Side-chain changes in a nanobody designed against a Sorangium cellulosum sigma-70 region 2 protein

The target is an RNA polymerase sigma-70 region 2 domain-containing protein from Sorangium cellulosum, or possibly one domain of it. The site is largely helical, with nonpolar side chains interspersed among charged ones. The binder is a 121-residue nanobody, numbered sequentially rather than by an antibody scheme. All structures and outcomes here are computational predictions, not assay results.

Target sequence: MQTRRRKTAAVPERSTPKHPAIRIPVERILAERRWIAARVASGGVPRRDREDVVQAVIVAAWMAVEADRYRPDPSIAPRRALLGWLFGIVWRKVGHHVNRAWVRREIPMADPWSARPS

Starting design: QVQLVETGGGLVQPGGSLRLSCAASGFKFSSAFMGWARQVPGKGLEWVSYIDNGGDTDYQDSVKGRFTISRDNAKSTVYLQMNSLKPEDTAVYYCATFLYDTSSGTASRSWGQGTQVTVSS

This is the structural model for those sequences.
């Protein structure tokens, strides 16, 4: 997902410690499929499109883990950390889909996740 | 059966360009995520780029700005345009597709045979 922290020189100047990347199996992401689907639905994705958006979230998360972009805070319970990270991906994919659907079908844009994930 | 066939590899000098193509069949291409991975000599397999079914892309840091992934759903083909090639880009490049089967609830990944890219003076 985010890679912008990689442009620093060979010597880090000012940084917070990065948490270690963790390679979780795709099955761990799939275990959250119902949570993902609930967030996709509450984001305003029409029912007929929800499976496609859920699939996009799952695959995007899977690819991001394989690219060493999953770096959870070890002080946070593992599932809570995963859901917080997944929320960002859901938000981006729902936003992209609803904006595209808005162009075609005039679906109102909404931001139901401006507050913290539940 | 899923089939992925890469073409376009070859020998090129540093600073040069190549365009890889991957012809796909055996699945609904327009619904699939497509990607490129590479196996660098002496190293493991690493992801290079992917493109989702809506056209959103992502790249590993070392290729951002030099490589561009694209897809043509009408031709069931994904491309990797590689510019400003460096010796460290030398690898076997594999096309991949990522599938999530809603009926079985499983995710799977299929690979092509690979195409060699060599960047050398």

In the starting model, CDR3 lies against target residues including L30, Q55, I58, V59 and W62, while binder F33 in CDR1 touches target A56, V59 and A60. CDR2 aspartates pair with target K93 and R69, and framework W47 meets target M63 and E66. Each step mutates the parent, meaning the best design so far, and is compared with it.

Step 1 makes Y100→H in CDR3, and this form is predicted to perform worse than the parent. The tyrosine rests against target L30, R33, Q55 and I58 and hydrogen-bonds to R33. The histidine variant cannot be placed reliably, perhaps because its ring is too polar for this largely aliphatic patch. Y100 stays.

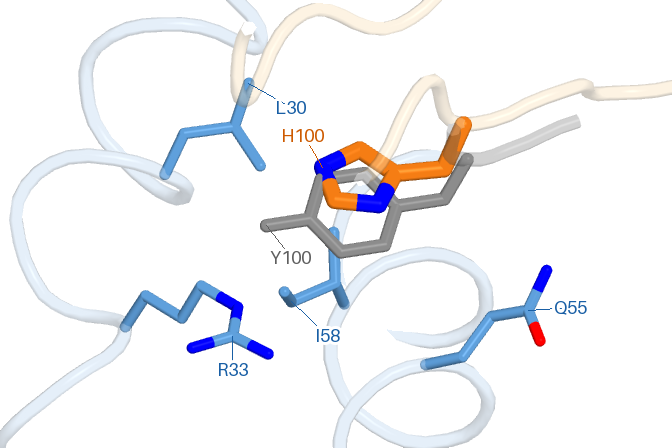
Y100→H is overlaid on the parent's pose beside target L30, R33, Q55 and I58, with the old side chain gray, the new one orange and target residues blue. Only one of the repeated predictions is pictured each time, with dashes for its possible hydrogen bonds; the description keeps to bonds found in a majority of the models.

Step 2, F98→S/L99→R in CDR3, is favorable for predicted binding. F98 contacts target V59, W62 and M63, whereas the small serine keeps only W62. L99 has no consistent partner, and arginine merely grazes target V59 and W62. These contacts do not explain the gain, and neither mutation can be credited alone. Both are carried forward.

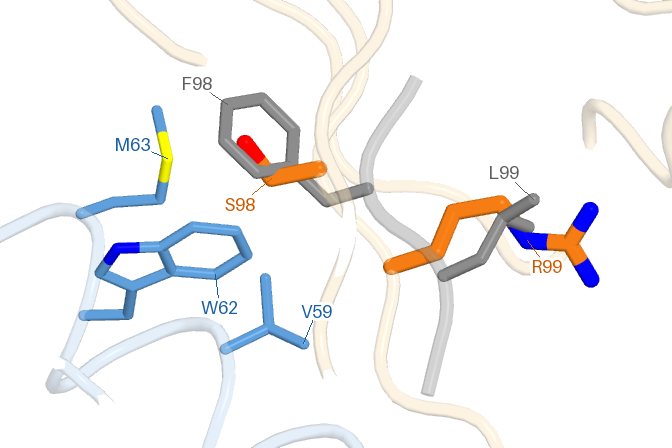
F98→S/L99→R is shown with target V59, W62 and M63.

In step 3, the modelled R99→V variant binds far less favorably than the parent. Although arginine only brushes target V59 and W62, its replacement leaves no dependable binding arrangement. A β-branched residue here may alter the shape of CDR3. R99 is retained.

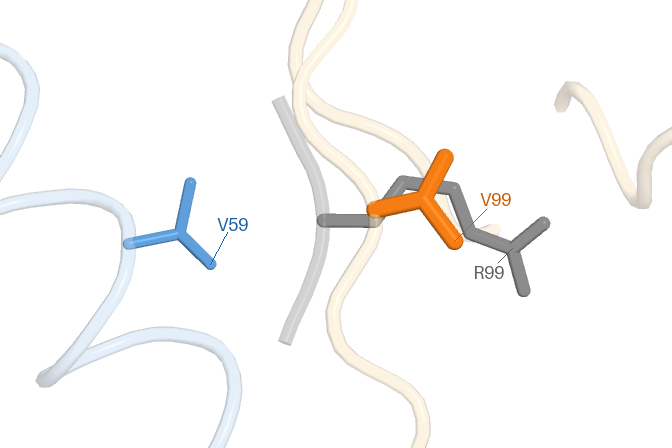
R99→V is overlaid on the parent's pose near target V59.

The outcome of step 4, Y100→V, is a gain in predicted binding. Valine preserves the contacts with target L30, Q55 and I58 and the backbone hydrogen bond to Q55, and adds target V59 and W62. Binder T102 also gains a backbone hydrogen bond to target R33. An aliphatic side chain seems to fit this patch better than a ring, and V100 enters the parent.

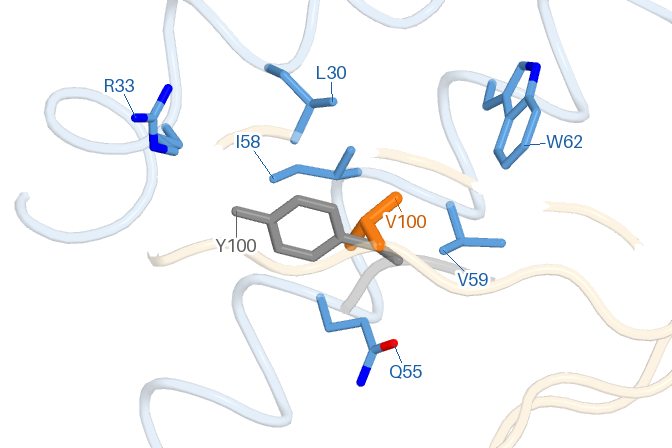
Y100→V is shown among target L30, R33, Q55, I58, V59 and W62.

Step 5, D56→E in CDR2, registers as little change in predicted affinity. The salt bridge to target K93 persists, while a hydrogen bond to target H96 gives way to packing. The position apparently has room for a longer side chain. The parent keeps D56.

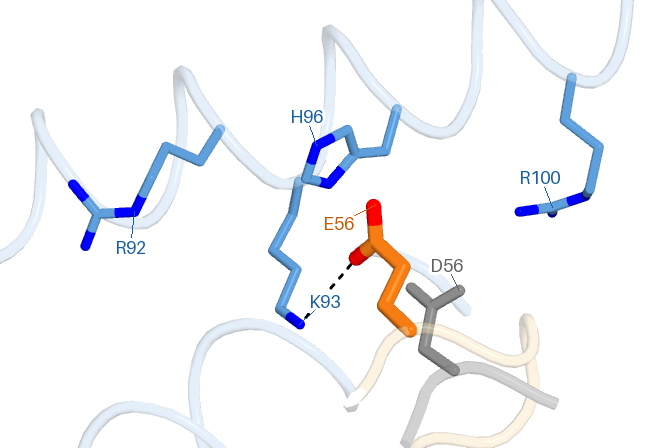
D56→E is shown with target R92, K93, H96 and R100.

Step 6 makes T102→E in CDR3, a form computed to perform far worse than the parent. Threonine hydrogen-bonds to target E51, whereas glutamate brings a negative charge close to it, so repulsion is a likely cause. The backbone bond to target R33 survives, with new packing against target R33 and V54. Elsewhere, binder W47 loses its hydrogen bond to target E66 and touches target A67, and binder D61 pairs with target R69. The added contacts evidently do not compensate, and T102 stays.

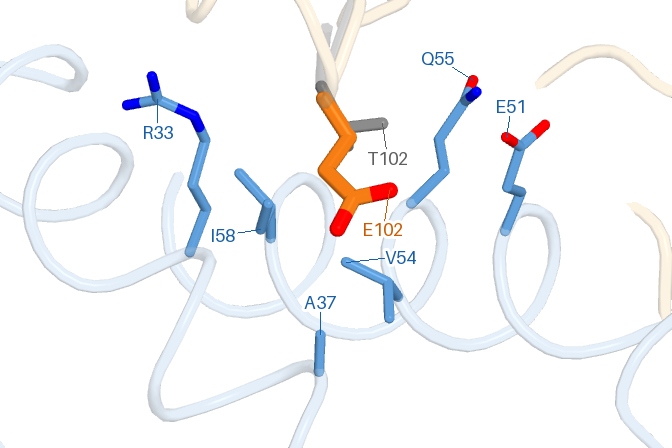
T102→E is shown with target R33, A37, E51, V54, Q55 and I58.

Step 7, F33→W in CDR1, is about neutral for predicted binding. The larger ring keeps target V59 and exchanges target A56 for M63. Binder S98 also gains target M63, while binder V100 loses target L30. These changes may offset one another, and the parent is unchanged.

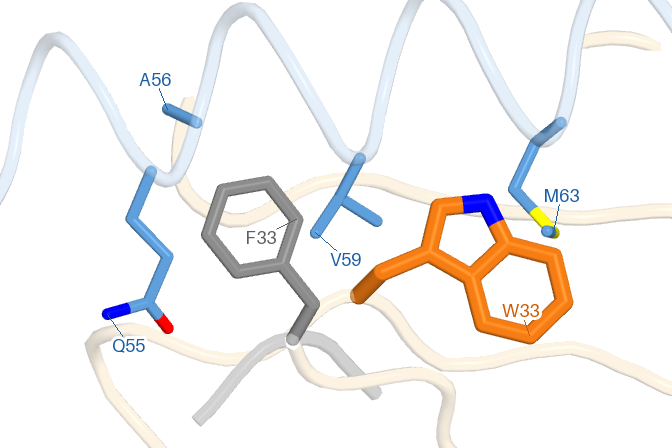
F33→W is shown with target Q55, A56, V59 and M63.

In step 8, the Y50→T/S103→N variant binds less favorably than the parent in the modelled complex. Position 50 in CDR2 contacts target M63 with either side chain. In CDR3, S103 skims target R33 and E51, and asparagine skims only R33. Threonine may cover the methionine less well than an aromatic ring does, but the effects of the two mutations cannot be separated. Neither is kept.

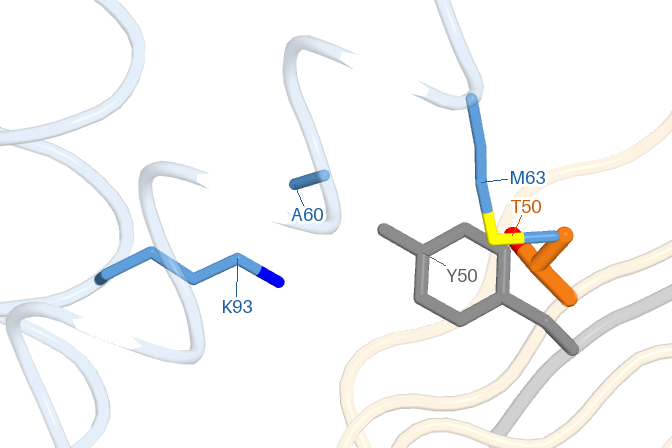
Y50→T is shown with target A60, M63 and K93.

The outcome of step 9, D56→Q, is no real change in computed binding. Glutamine replaces the salt bridge to target K93 with a hydrogen bond, and lies against target H96 instead of hydrogen-bonding to it. Together with the glutamate result, this suggests that a polar group suffices without a charge. D56 remains.

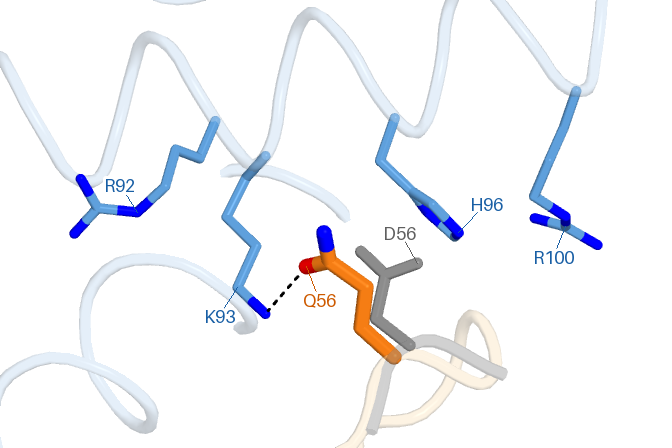
D56→Q is shown beside target R92, K93, H96 and R100.

Step 10, F33→L, registers as a predicted affinity gain. Leucine contacts target V59 and M63, giving up A56. Binder N53 gains a hydrogen bond to target K93 as binder D56 loses its salt bridge there; binder T102 gains target Q55, and binder V100 loses target L30. Tryptophan reaches the same partners as leucine without benefit, so smaller size may matter more than touching M63. L33 is carried forward.

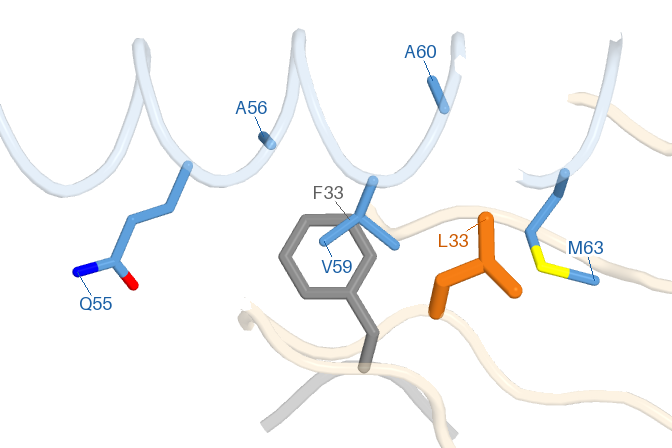
F33→L is shown with target Q55, A56, V59, A60 and M63.

Step 11 makes V100→A, and this form is predicted to perform far worse than the parent. Valine nestles against target Q55, I58, V59 and W62, while the alanine variant yields no convincing complex. A lone methyl group is probably too small to fill this space. V100 is retained.

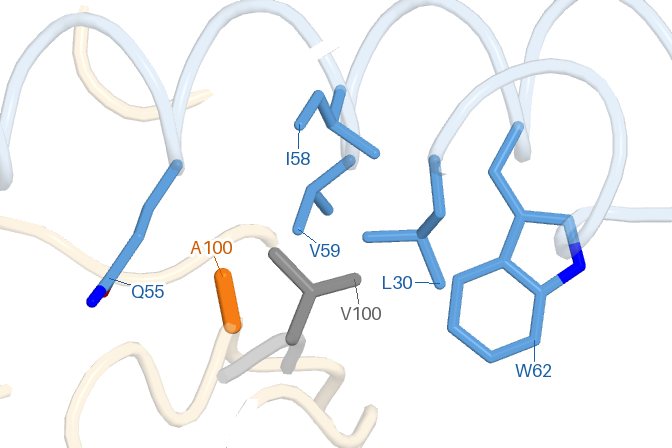
V100→A is overlaid on the parent's pose among target L30, Q55, I58, V59 and W62.

Step 12, N53→Q in CDR2, is roughly neutral for modelled binding. The hydrogen bond to target K93 disappears, leaving only a glancing contact with target A56. That bond therefore seems to contribute little. The parent keeps N53.

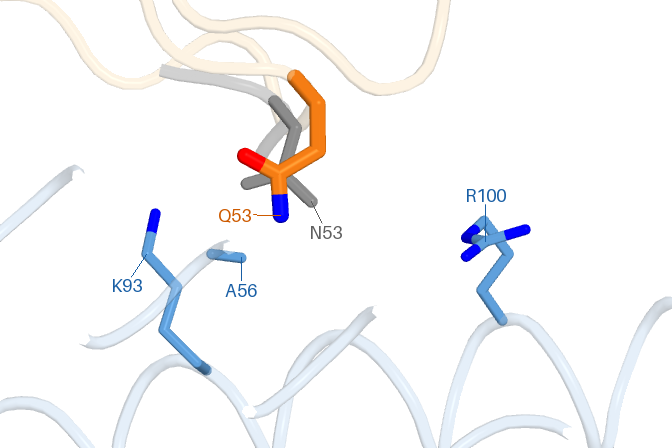
N53→Q is shown with target A56, K93 and R100.

In step 13, the modelled L33→T variant binds more favorably than the parent. Threonine keeps target V59 but releases M63, and the nanobody shifts on the site. Binder G54 regains a backbone hydrogen bond to target R100, and binder D56 recovers its salt bridge to target K93 and hydrogen bond to target H96. Binder N53, V100 and T102 lose contacts with target K93, W62 and Q55, respectively. The smaller residue may let CDR2 settle against its polar partners. T33 joins the parent.

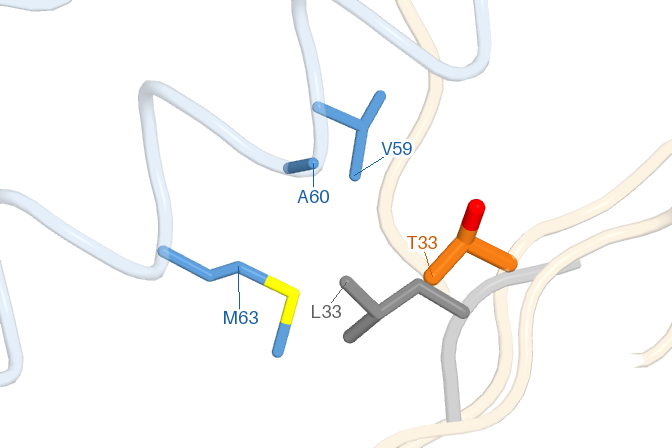
L33→T is shown with target V59, A60 and M63.

The outcome of step 14, R109→Y in CDR3, is a large loss of predicted binding. Arginine lies against target W62 and forms a salt bridge with target E66, whereas the variant has no well-defined placement. Tyrosine could offer packing but no positive charge, which plausibly accounts for the loss. R109 stays.

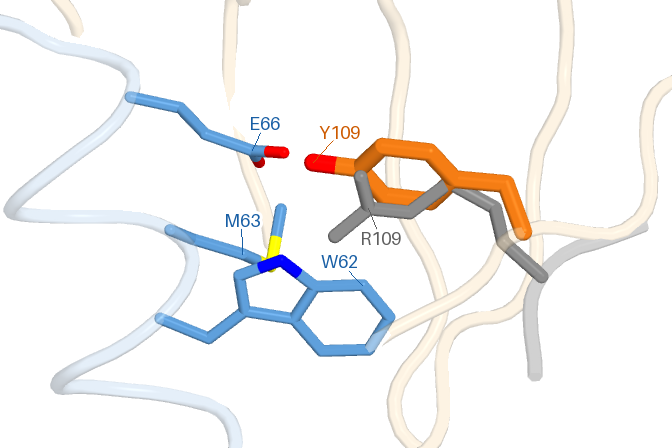
R109→Y is overlaid on the parent's pose beside target W62, M63 and E66.

Step 15, S98→A, registers as a large predicted affinity loss. Both residues touch target W62, so the contacts leave the result unexplained. The serine hydroxyl might help shape CDR3 in this parent. S98 is retained.

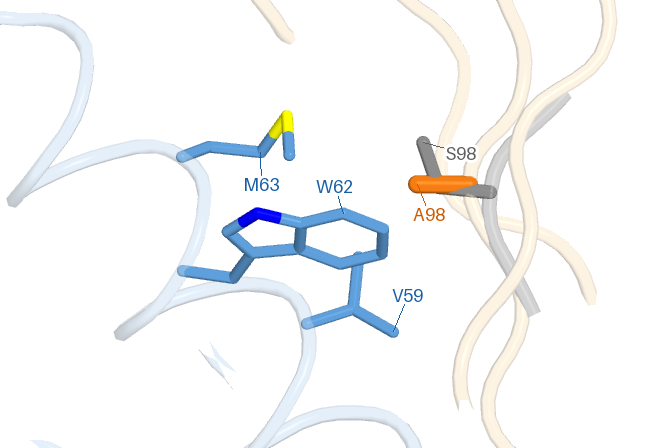
S98→A is shown with target V59, W62 and M63.

Step 16 makes V100→I, a form predicted to perform on a par with the parent. Isoleucine keeps target L30, Q55 and I58 and the backbone hydrogen bond to Q55, and reaches target V59 and W62 as the nanobody repositions. Bulk beyond valine seems to add little, and V100 remains.

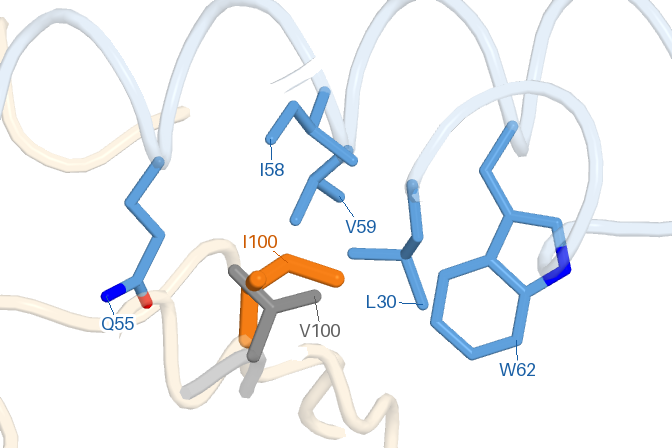
V100→I is shown among target L30, Q55, I58, V59 and W62.

The best design overall comes from step 13 and carries F33→T/F98→S/L99→R/Y100→V. It is predicted to bind far better than the starting design, and its interface is modelled with confidence.

Final design: QVQLVETGGGLVQPGGSLRLSCAASGFKFSSATMGWARQVPGKGLEWVSYIDNGGDTDYQDSVKGRFTISRDNAKSTVYLQMNSLKPEDTAVYYCATSRVDTSSGTASRSWGQGTQVTVSS

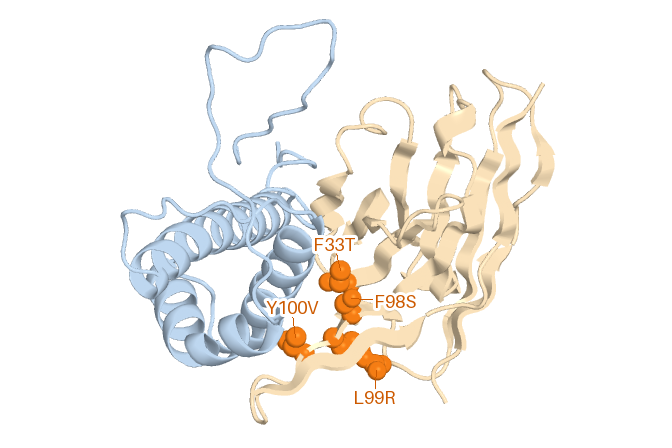
The final complex is shown with the target pale blue, the binder pale orange and side chains that differ from the start as orange spheres.

The predictions favor a binder whose CDR3 covers the target's nonpolar patch while CDR2 engages its basic residues. Binder position 100 does best with a medium aliphatic side chain, valine or isoleucine, against target L30, Q55 and I58. Binder position 33 prefers a compact residue beside target V59, threonine being the best tried. The models also favor binder R109 against target W62 and E66, an uncharged T102 near target R33 and E51, and binder S98 and R99 despite their sparse contacts.

In CDR2, D52 and D56 pair with target K93, D58 with target R69, and the G54 backbone with target R100, though of these only position 56 is varied, and it also accepts glutamate or glutamine. Keeping binder Y50 against target M63 is a reasonable precaution that rests on a double mutation. In the binder, the predictions argue against histidine or alanine at 100, a negative charge at 102, tyrosine at 109, alanine at 98 and valine at 99. They also caution against seeking extra contacts for their own sake, since several steps add them with no gain in predicted binding.